Client: The target is 2-amino-4-hydroxy-6-hydroxymethyldihydropteridine pyrophosphokinase: MSLDNTTAYLLLGGNLGNRVQNLKDAIAFLAQDAGEIIAQSAVYETAAWGKTDQPAFLNQAVAIETQLTALELLEKALNIEEKLGRIRLEKWGERLIDIDLILFGEEIINIESKLNIPHPYMQDRKFVMKPLAEIAPNVIHPILKKTIFELNCNILDDLNVIKIH

The starting antibody Fv, numbered sequentially along each chain, is: VH: EVQLVESGGGVVQPGGSLRLSCAVSGFTLSKVQMHWVRQAPGKGLDWVSLIRYDSSEKYYADSVKGRFTISRDSSKNSLYLQMNSLRTEDTALYYCAKSIQRGGLGYSIGFDIWGQGTMVTVSS VL: DIQMTQSPSSLSASVGDRVTITCRASQSIFFFLNWYQQKPGKAPKLLIYVASILASGVPSRFSGSGSGTDFTLTISSLQPEDFATYYCQQNDDSTATFGPGTKVDIK

The predicted pose of the binder on its target:
Amino acid sequence: MSLDNTTAYLLLGGNLGNRVQNLKDAIAFLAQDAGEIIAQSAVYETAAWGKTDQPAFLNQAVAIETQLTALELLEKALNIEEKLGRIRLEKWGERLIDIDLILFGEEIINIESKLNIPHPYMQDRKFVMKPLAEIAPNVIHPILKKTIFELNCNILDDLNVIKIH
Amino acid sequence: EVQLVESGGGVVQPGGSLRLSCAVSGFTLSKVQMHWVRQAPGKGLDWVSLIRYDSSEKYYADSVKGRFTISRDSSKNSLYLQMNSLRTEDTALYYCAKSIQRGGLGYSIGFDIWGQGTMVTVSS
Amino acid sequence: DIQMTQSPSSLSASVGDRVTITCRASQSIFFFLNWYQQKPGKAPKLLIYVASILASGVPSRFSGSGSGTDFTLTISSLQPEDFATYYCQQNDDSTATFGPGTKVDIK
């Protein structure tokens, strides 16, 4: 456990069940188990990639002040996903909720296939950058050395990401 | 319901070949990392091979590298293990298994769904 | 390559006993350690993943702990249906490694 607070940025997402309530429940668990929620973006909707019979994804970015390390925060996120996903899903490739760590202060962490911070290819995906830029426009990407605002402006991703809340 | 059903096992002489199949139902195989795991009679679990979700990369245990080939056919929702140059030490019950897939940004943890296995006996 | 060891290789215990099984990795795997239960004649079943998270449907008497190289599976009050062999396992996107197993016999 870190003695200092660190601001972490998370992306929440899901396309099954009561999508808005699942986002709210995930935020409540994060506030209980991981730290203080200091910002939440609007909820954004994108089409489900690769499947036509599934609901569109909702995404929301949150900022959390935490005394946890990045690995401890990941462990909490995985536990929350399990708690919320105890409702059995009928189809694979779908998940009740995902909680992805995007940034953790200025840290650069690369544990292949397990934890990569900054999140790989975040700068190329509207569903990540649009909600993140709403709550963290002036945060500097520790590798690309540009603000989140600048990175969001340069995205070439053509997916339709629409604020719905 | 999610199921994995292995088939294609049998008795074969050393140096022979077999092709195992794993029929998948209840999920789309192309979005999932799949594994083969074997268990010799009375022995522990021994990982054999994996294929990543998009089939771009395949990995093998050293003991089978160059002899076994993992593949999948998404149109048949089936996973395969082509086993060549079989040895007596390849005698085992062969399971297919599915990793837990997490996040749209893609990595896997733990094997949450297993088949019941298909027996391969290599003896002269 | 990461080697996994388990201790003990086997044990006998009575219903109601607290049982502890340990697993050691040859190098740090952080908390990315899984536990499986296998009953005779059955496929393995995932019990715990990421060192401590109970898989769906697993009774709360099972718990896991540890990080780095040393991990523990605990059964707080052993039940007759817990007669099985328990395997620890680590995996990434290129390999997986199982421990040798711990056989638990019920007296």

Consultant: The structures and binding effects here may be plausible, but all are computed, not measured.

Client: What does heavy Ser108Thr + light Asn91Asp do?

Consultant: Computed binding goes up, making this candidate the reference. Light Asp91 keeps its backbone hydrogen bond to target Lys114 and adds a salt bridge, which neutral Asn cannot form. In CDR-H3, heavy 108 goes from grazing Lys114 to backbone hydrogen bonds with it and target Ser113. The pose also shifts, so neither mutation takes sole credit.

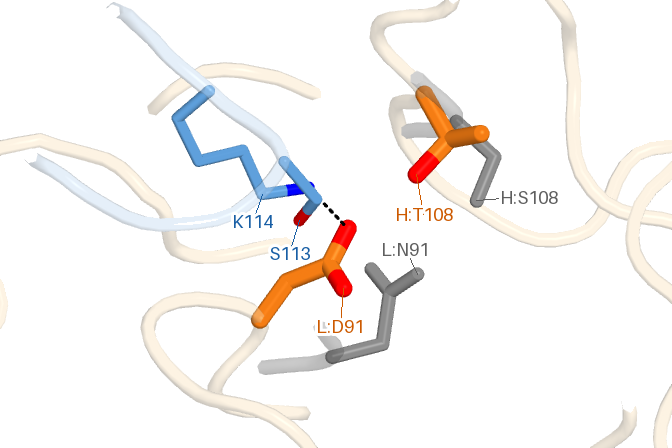
Heavy Ser108Thr + light Asn91Asp beside target Ser113 and Lys114, with old side chains gray, new ones orange and target residues blue. Throughout, dashed lines are the polar contacts of just the one model drawn; the description keeps to bonds found in a majority of the models.

Client: And heavy Ser99Leu + light Asp91Gly?

Consultant: It scores far below the reference, with no reliable pose. Glycine cannot form the salt bridge to target Lys114, a plausible cost. Heavy Ser99 has no steady target contact, but a bulkier Leu might disturb its loop.

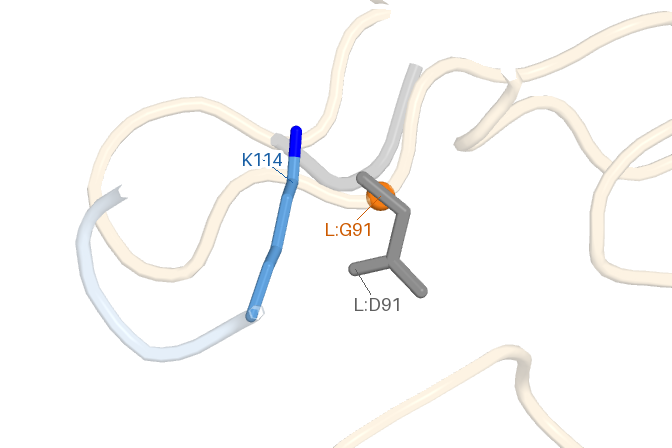
Light Asp91Gly near target Lys114.

Client: How about heavy Leu105Phe + light Ile53Val?

Consultant: Predicted affinity decreases sharply. Heavy Phe105 still lies against target His119, trading Asp100 for Phe127. In CDR-L2, the shorter light Val53 loses target Leu78, and that lost hydrophobic contact may contribute.

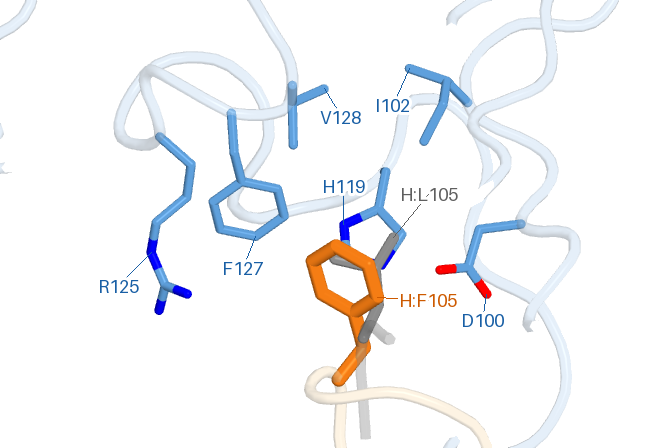
Heavy Leu105Phe among target Asp100, His119 and Phe127.

Client: What comes of heavy Thr108Tyr + light Phe30Tyr + light Phe31Tyr + light Ile53Thr?

Consultant: The modelled interface deteriorates. Heavy Tyr108 loses the hydrogen bonds to target Ser113 and Lys114, and light Thr53 gives up target Leu78 while bonding to Asn79. Light Tyr30 keeps its contacts, and light Tyr31 gains hydrogen bonds at target Leu71 and Glu75 but leaves Leu74. The new bonds apparently cannot offset the losses.

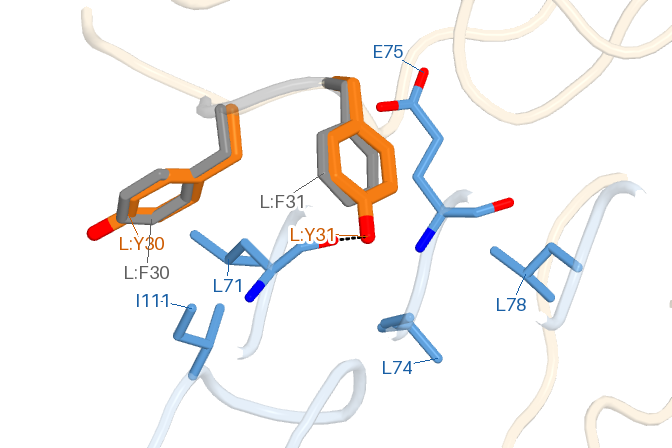
Light Phe30Tyr + light Phe31Tyr near target Leu71, Glu75 and Ile111.

Client: Heavy Phe27Ile + heavy Leu105Ile?

Consultant: This candidate underperforms in silico. Heavy Phe27, in CDR-H1, rests against target Trp92, whereas Ile makes no lasting contact. Heavy Ile105 touches the same residues as Leu, so the missing aromatic contact is the more visible suspect.

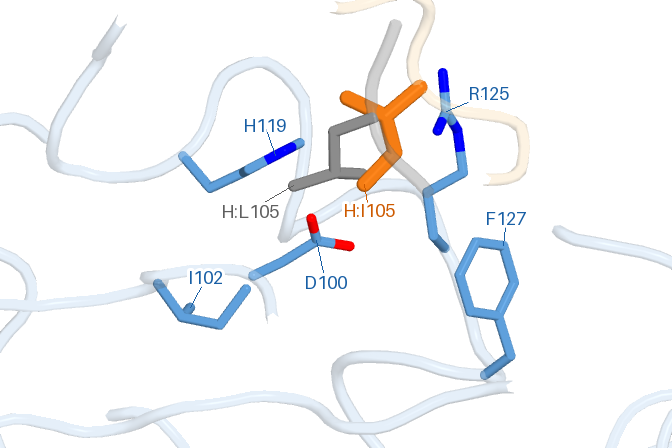
Heavy Leu105Ile near target Asp100 and His119.

Client: What about heavy Gly104Tyr + heavy Leu105Asn + light Asp91Gly + light Asp92Arg?

Consultant: Computed binding goes down steeply, and the pose is too uncertain to read. The bridge to target Lys114 is again impossible, a polar residue replaces the Leu against target His119, and heavy 104 becomes far bulkier. Any of these, or the charge reversal at light 92, could be responsible.

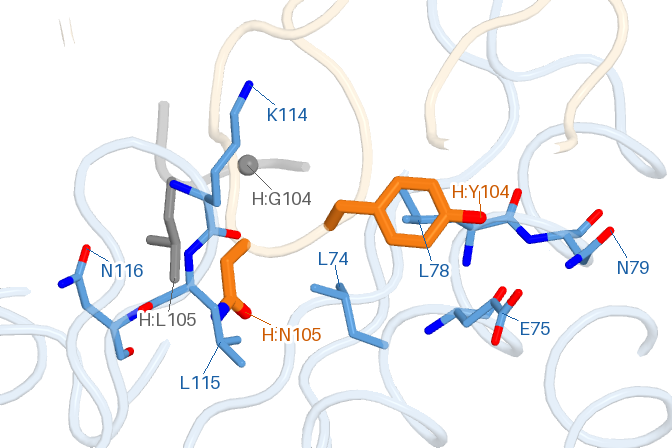
Heavy Gly104Tyr + heavy Leu105Asn laid onto the reference pose, with target Leu74, Leu78, Lys114 and Leu115.

Client: How does heavy Ile109Leu + light Phe30Tyr fare?

Consultant: It scores above the reference and replaces it. Heavy 109 moves from brushing target Lys114 to packing against Leu78, a suitable hydrophobic partner. Light Tyr30, in CDR-L1, covers target Leu71 and Ile111 as Phe does. Heavy Glu57 also no longer sits near the like-charged target Glu112, which may help.

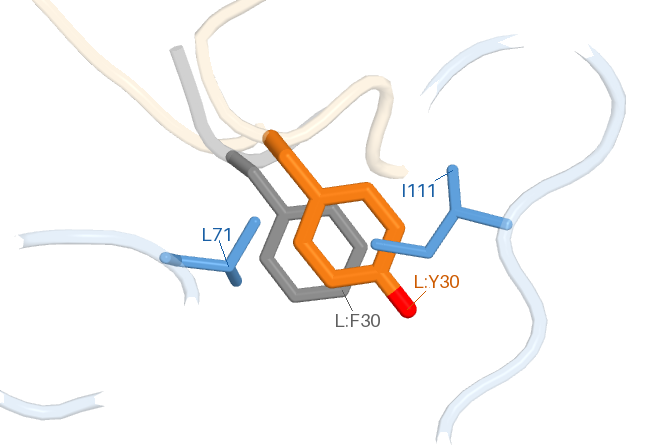
Light Phe30Tyr against target Leu71 and Ile111.

Client: And heavy Arg102Leu + light Ala55Leu?

Consultant: Predicted affinity decreases. Heavy Arg102 forms salt bridges with target Glu81 and Asp100 and a hydrogen bond to the Ile99 backbone. Leu keeps the contact with target Leu78 and removes a like-charge pairing with Arg95, but cannot satisfy the acids. Light Leu55 reaches target Trp92, seemingly too little compensation.

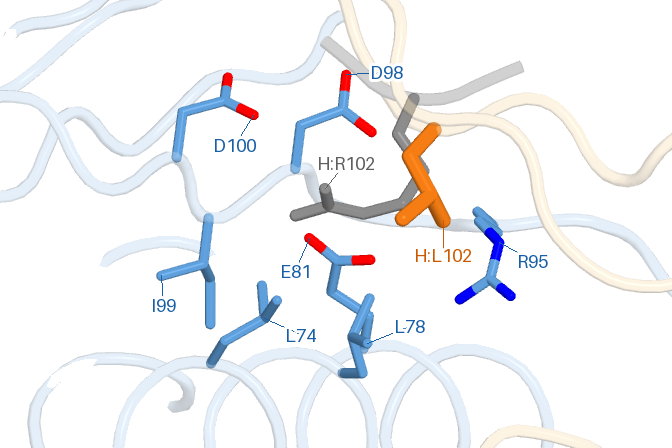
Heavy Arg102Leu among target Leu78, Glu81, Arg95 and Asp100.

Client: What happens with heavy Arg102Gly + light Ile53Tyr?

Consultant: It underperforms badly in silico, without a dependable pose. Glycine removes both the charge and the packing of heavy Arg102. Light Tyr53 might also crowd target Leu78, Asn79 and Glu82, though that is conjecture.

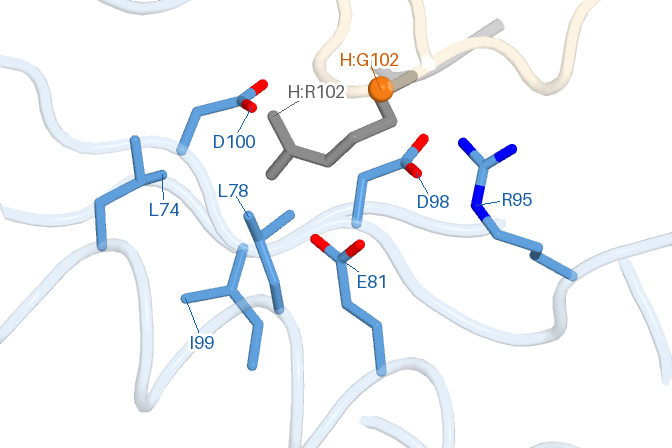
Heavy Arg102Gly laid onto the reference pose, near target Leu78, Glu81 and Asp100.

Client: Heavy Ile100Glu + light Asp92Lys?

Consultant: The candidate scores below the reference. Both positions only skim the target, before and after, so their own contacts explain little. The effect may be indirect: heavy Arg102 loses target Ile99 and Asp100 and picks up Glu82.

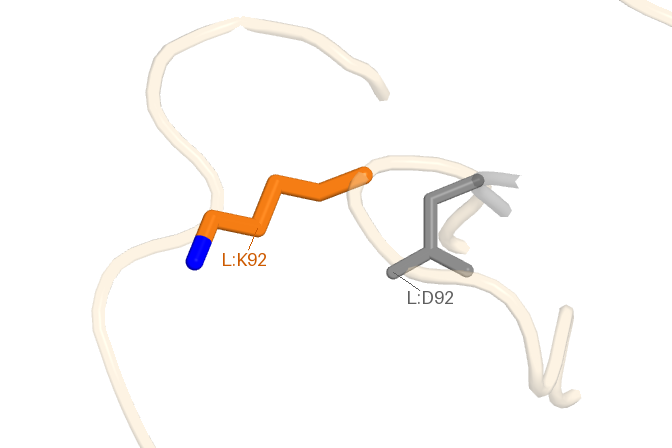
Light Asp92Lys, with the reference laid onto the new pose and no target residue near enough to draw.

Client: What about heavy Lys31Asp + heavy Gln101Leu + heavy Leu105Phe + light Ile53Leu?

Consultant: The modelled interface deteriorates greatly. Heavy 31 stays peripheral, and heavy 101 keeps its backbone bond to target Arg95. Heavy Phe105 gains target Phe127 but loses a backbone bond to His119, while light Leu53 loses target Glu82. Heavy Tyr107's bond to target Asn116 also disappears. These scattered losses identify no single culprit.

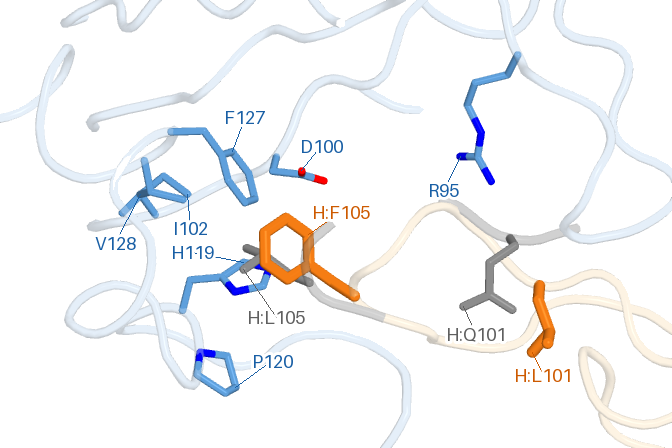
Heavy Gln101Leu + heavy Leu105Phe near target Arg95, His119 and Phe127.

Client: And light Ile53Leu + light Asp92Ser?

Consultant: Predicted affinity increases, and this becomes the reference. Here light Leu53 matches Ile's contacts with target Leu78, Asn79 and Glu82. Light Ser92 hardly meets the target, but removes a negative charge near its Glu112, which now hydrogen-bonds to light Ser94. That relief may outweigh the hydrogen bonds lost at target Glu82.

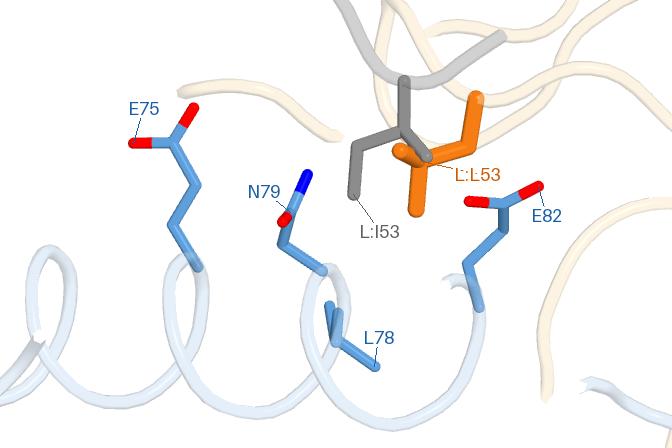
Light Ile53Leu against target Leu78, Asn79 and Glu82.

Client: How does heavy Gly104Val + heavy Leu105Phe do?

Consultant: It outperforms the reference in silico and is carried forward. Where Gly makes only glancing contact, heavy Val104 packs against target Leu11 and Phe127, with backbone bonds to Asp100 and Arg125. Heavy Phe105 extends from target His119 to Ile102 and Met122. In the earlier losing candidates, Phe105 sits beside Gly104 and touches target Phe127 instead, so its fit may depend on its neighbor.

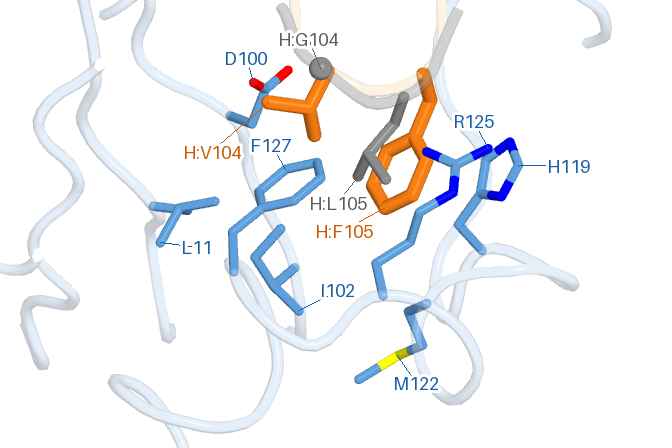
Heavy Gly104Val + heavy Leu105Phe among target Leu11, Ile102, His119, Met122 and Phe127.

Client: Heavy Lys31Asp + heavy Gln33Glu + heavy Gln101Met + light Ser92Leu?

Consultant: The modelled interface improves, giving a new reference. Heavy Met101 lies against target Trp92, where Gln has no stable contact, and light Leu92 turns a passing touch on target Ile111 into packing. Heavy Asp31 and Glu33 remain marginal, near target Lys51 and Ser113 respectively. The hydrophobic additions seem the likeliest explanation, though neither is isolated.

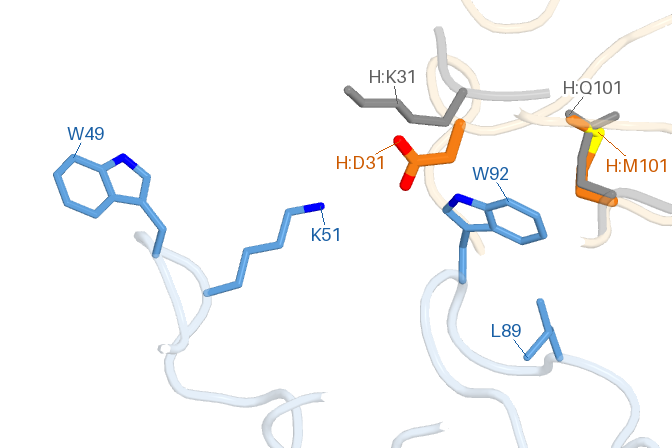
Heavy Lys31Asp + heavy Gln101Met near target Lys51 and Trp92.

Client: What does light Phe31Tyr + light Tyr49Leu do?

Consultant: Computed binding is essentially unchanged, so the reference stays. Light Tyr31 again swaps packing on target Leu74 for hydrogen bonds at Leu71 and Glu75. In the framework, light Leu49 lacks the hydroxyl that bonds to target Glu82. Gains and losses may cancel.

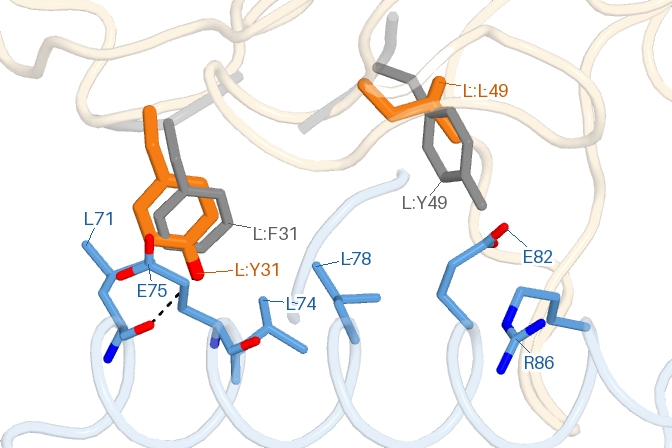
Light Phe31Tyr + light Tyr49Leu near target Leu71, Leu74, Glu75 and Glu82.

Client: Which design comes out best overall?

Consultant: The reference carrying heavy Met101 and light Leu92, which scores far above the start with a confidently predicted interface: VH: EVQLVESGGGVVQPGGSLRLSCAVSGFTLSDVEMHWVRQAPGKGLDWVSLIRYDSSEKYYADSVKGRFTISRDSSKNSLYLQMNSLRTEDTALYYCAKSIMRGVFGYTLGFDIWGQGTMVTVSS VL: DIQMTQSPSSLSASVGDRVTITCRASQSIYFFLNWYQQKPGKAPKLLIYVASLLASGVPSRFSGSGSGTDFTLTISSLQPEDFATYYCQQDLDSTATFGPGTKVDIK

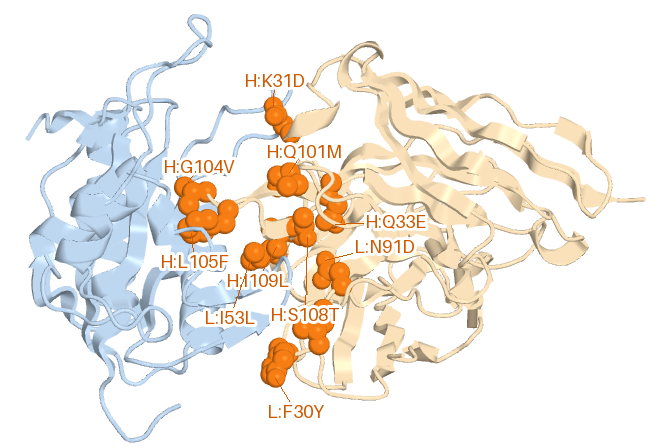
The final complex, target pale blue and binder pale orange, with side chains that differ from the start as orange spheres.

Client: So what does this target want from a binder?

Consultant: The predictions favor an interface centered on CDR-H3, with charges matched: heavy Arg102 for target Glu81 and Asp100, and light Asp91 for target Lys114. Heavy Tyr107 and a compact Thr108 hold the target loop around Ser113 through packing and hydrogen bonds.

They also favor hydrophobic side chains around these anchors. Heavy Val104 and Phe105 together cover target Leu11, Ile102, His119, Met122 and Phe127, while heavy Met101 meets target Trp92. On the light chain, aromatics at 30 to 32 cover target Leu71, Leu53 meets target Leu78, and Leu92 meets target Ile111.

They argue against removing either charged anchor, shortening light 53, placing Tyr at heavy 104 or 108, or putting a positive charge at light 92. Since every candidate combines mutations, these preferences are inferences, and a side chain that accompanies a loss in one setting may suit another.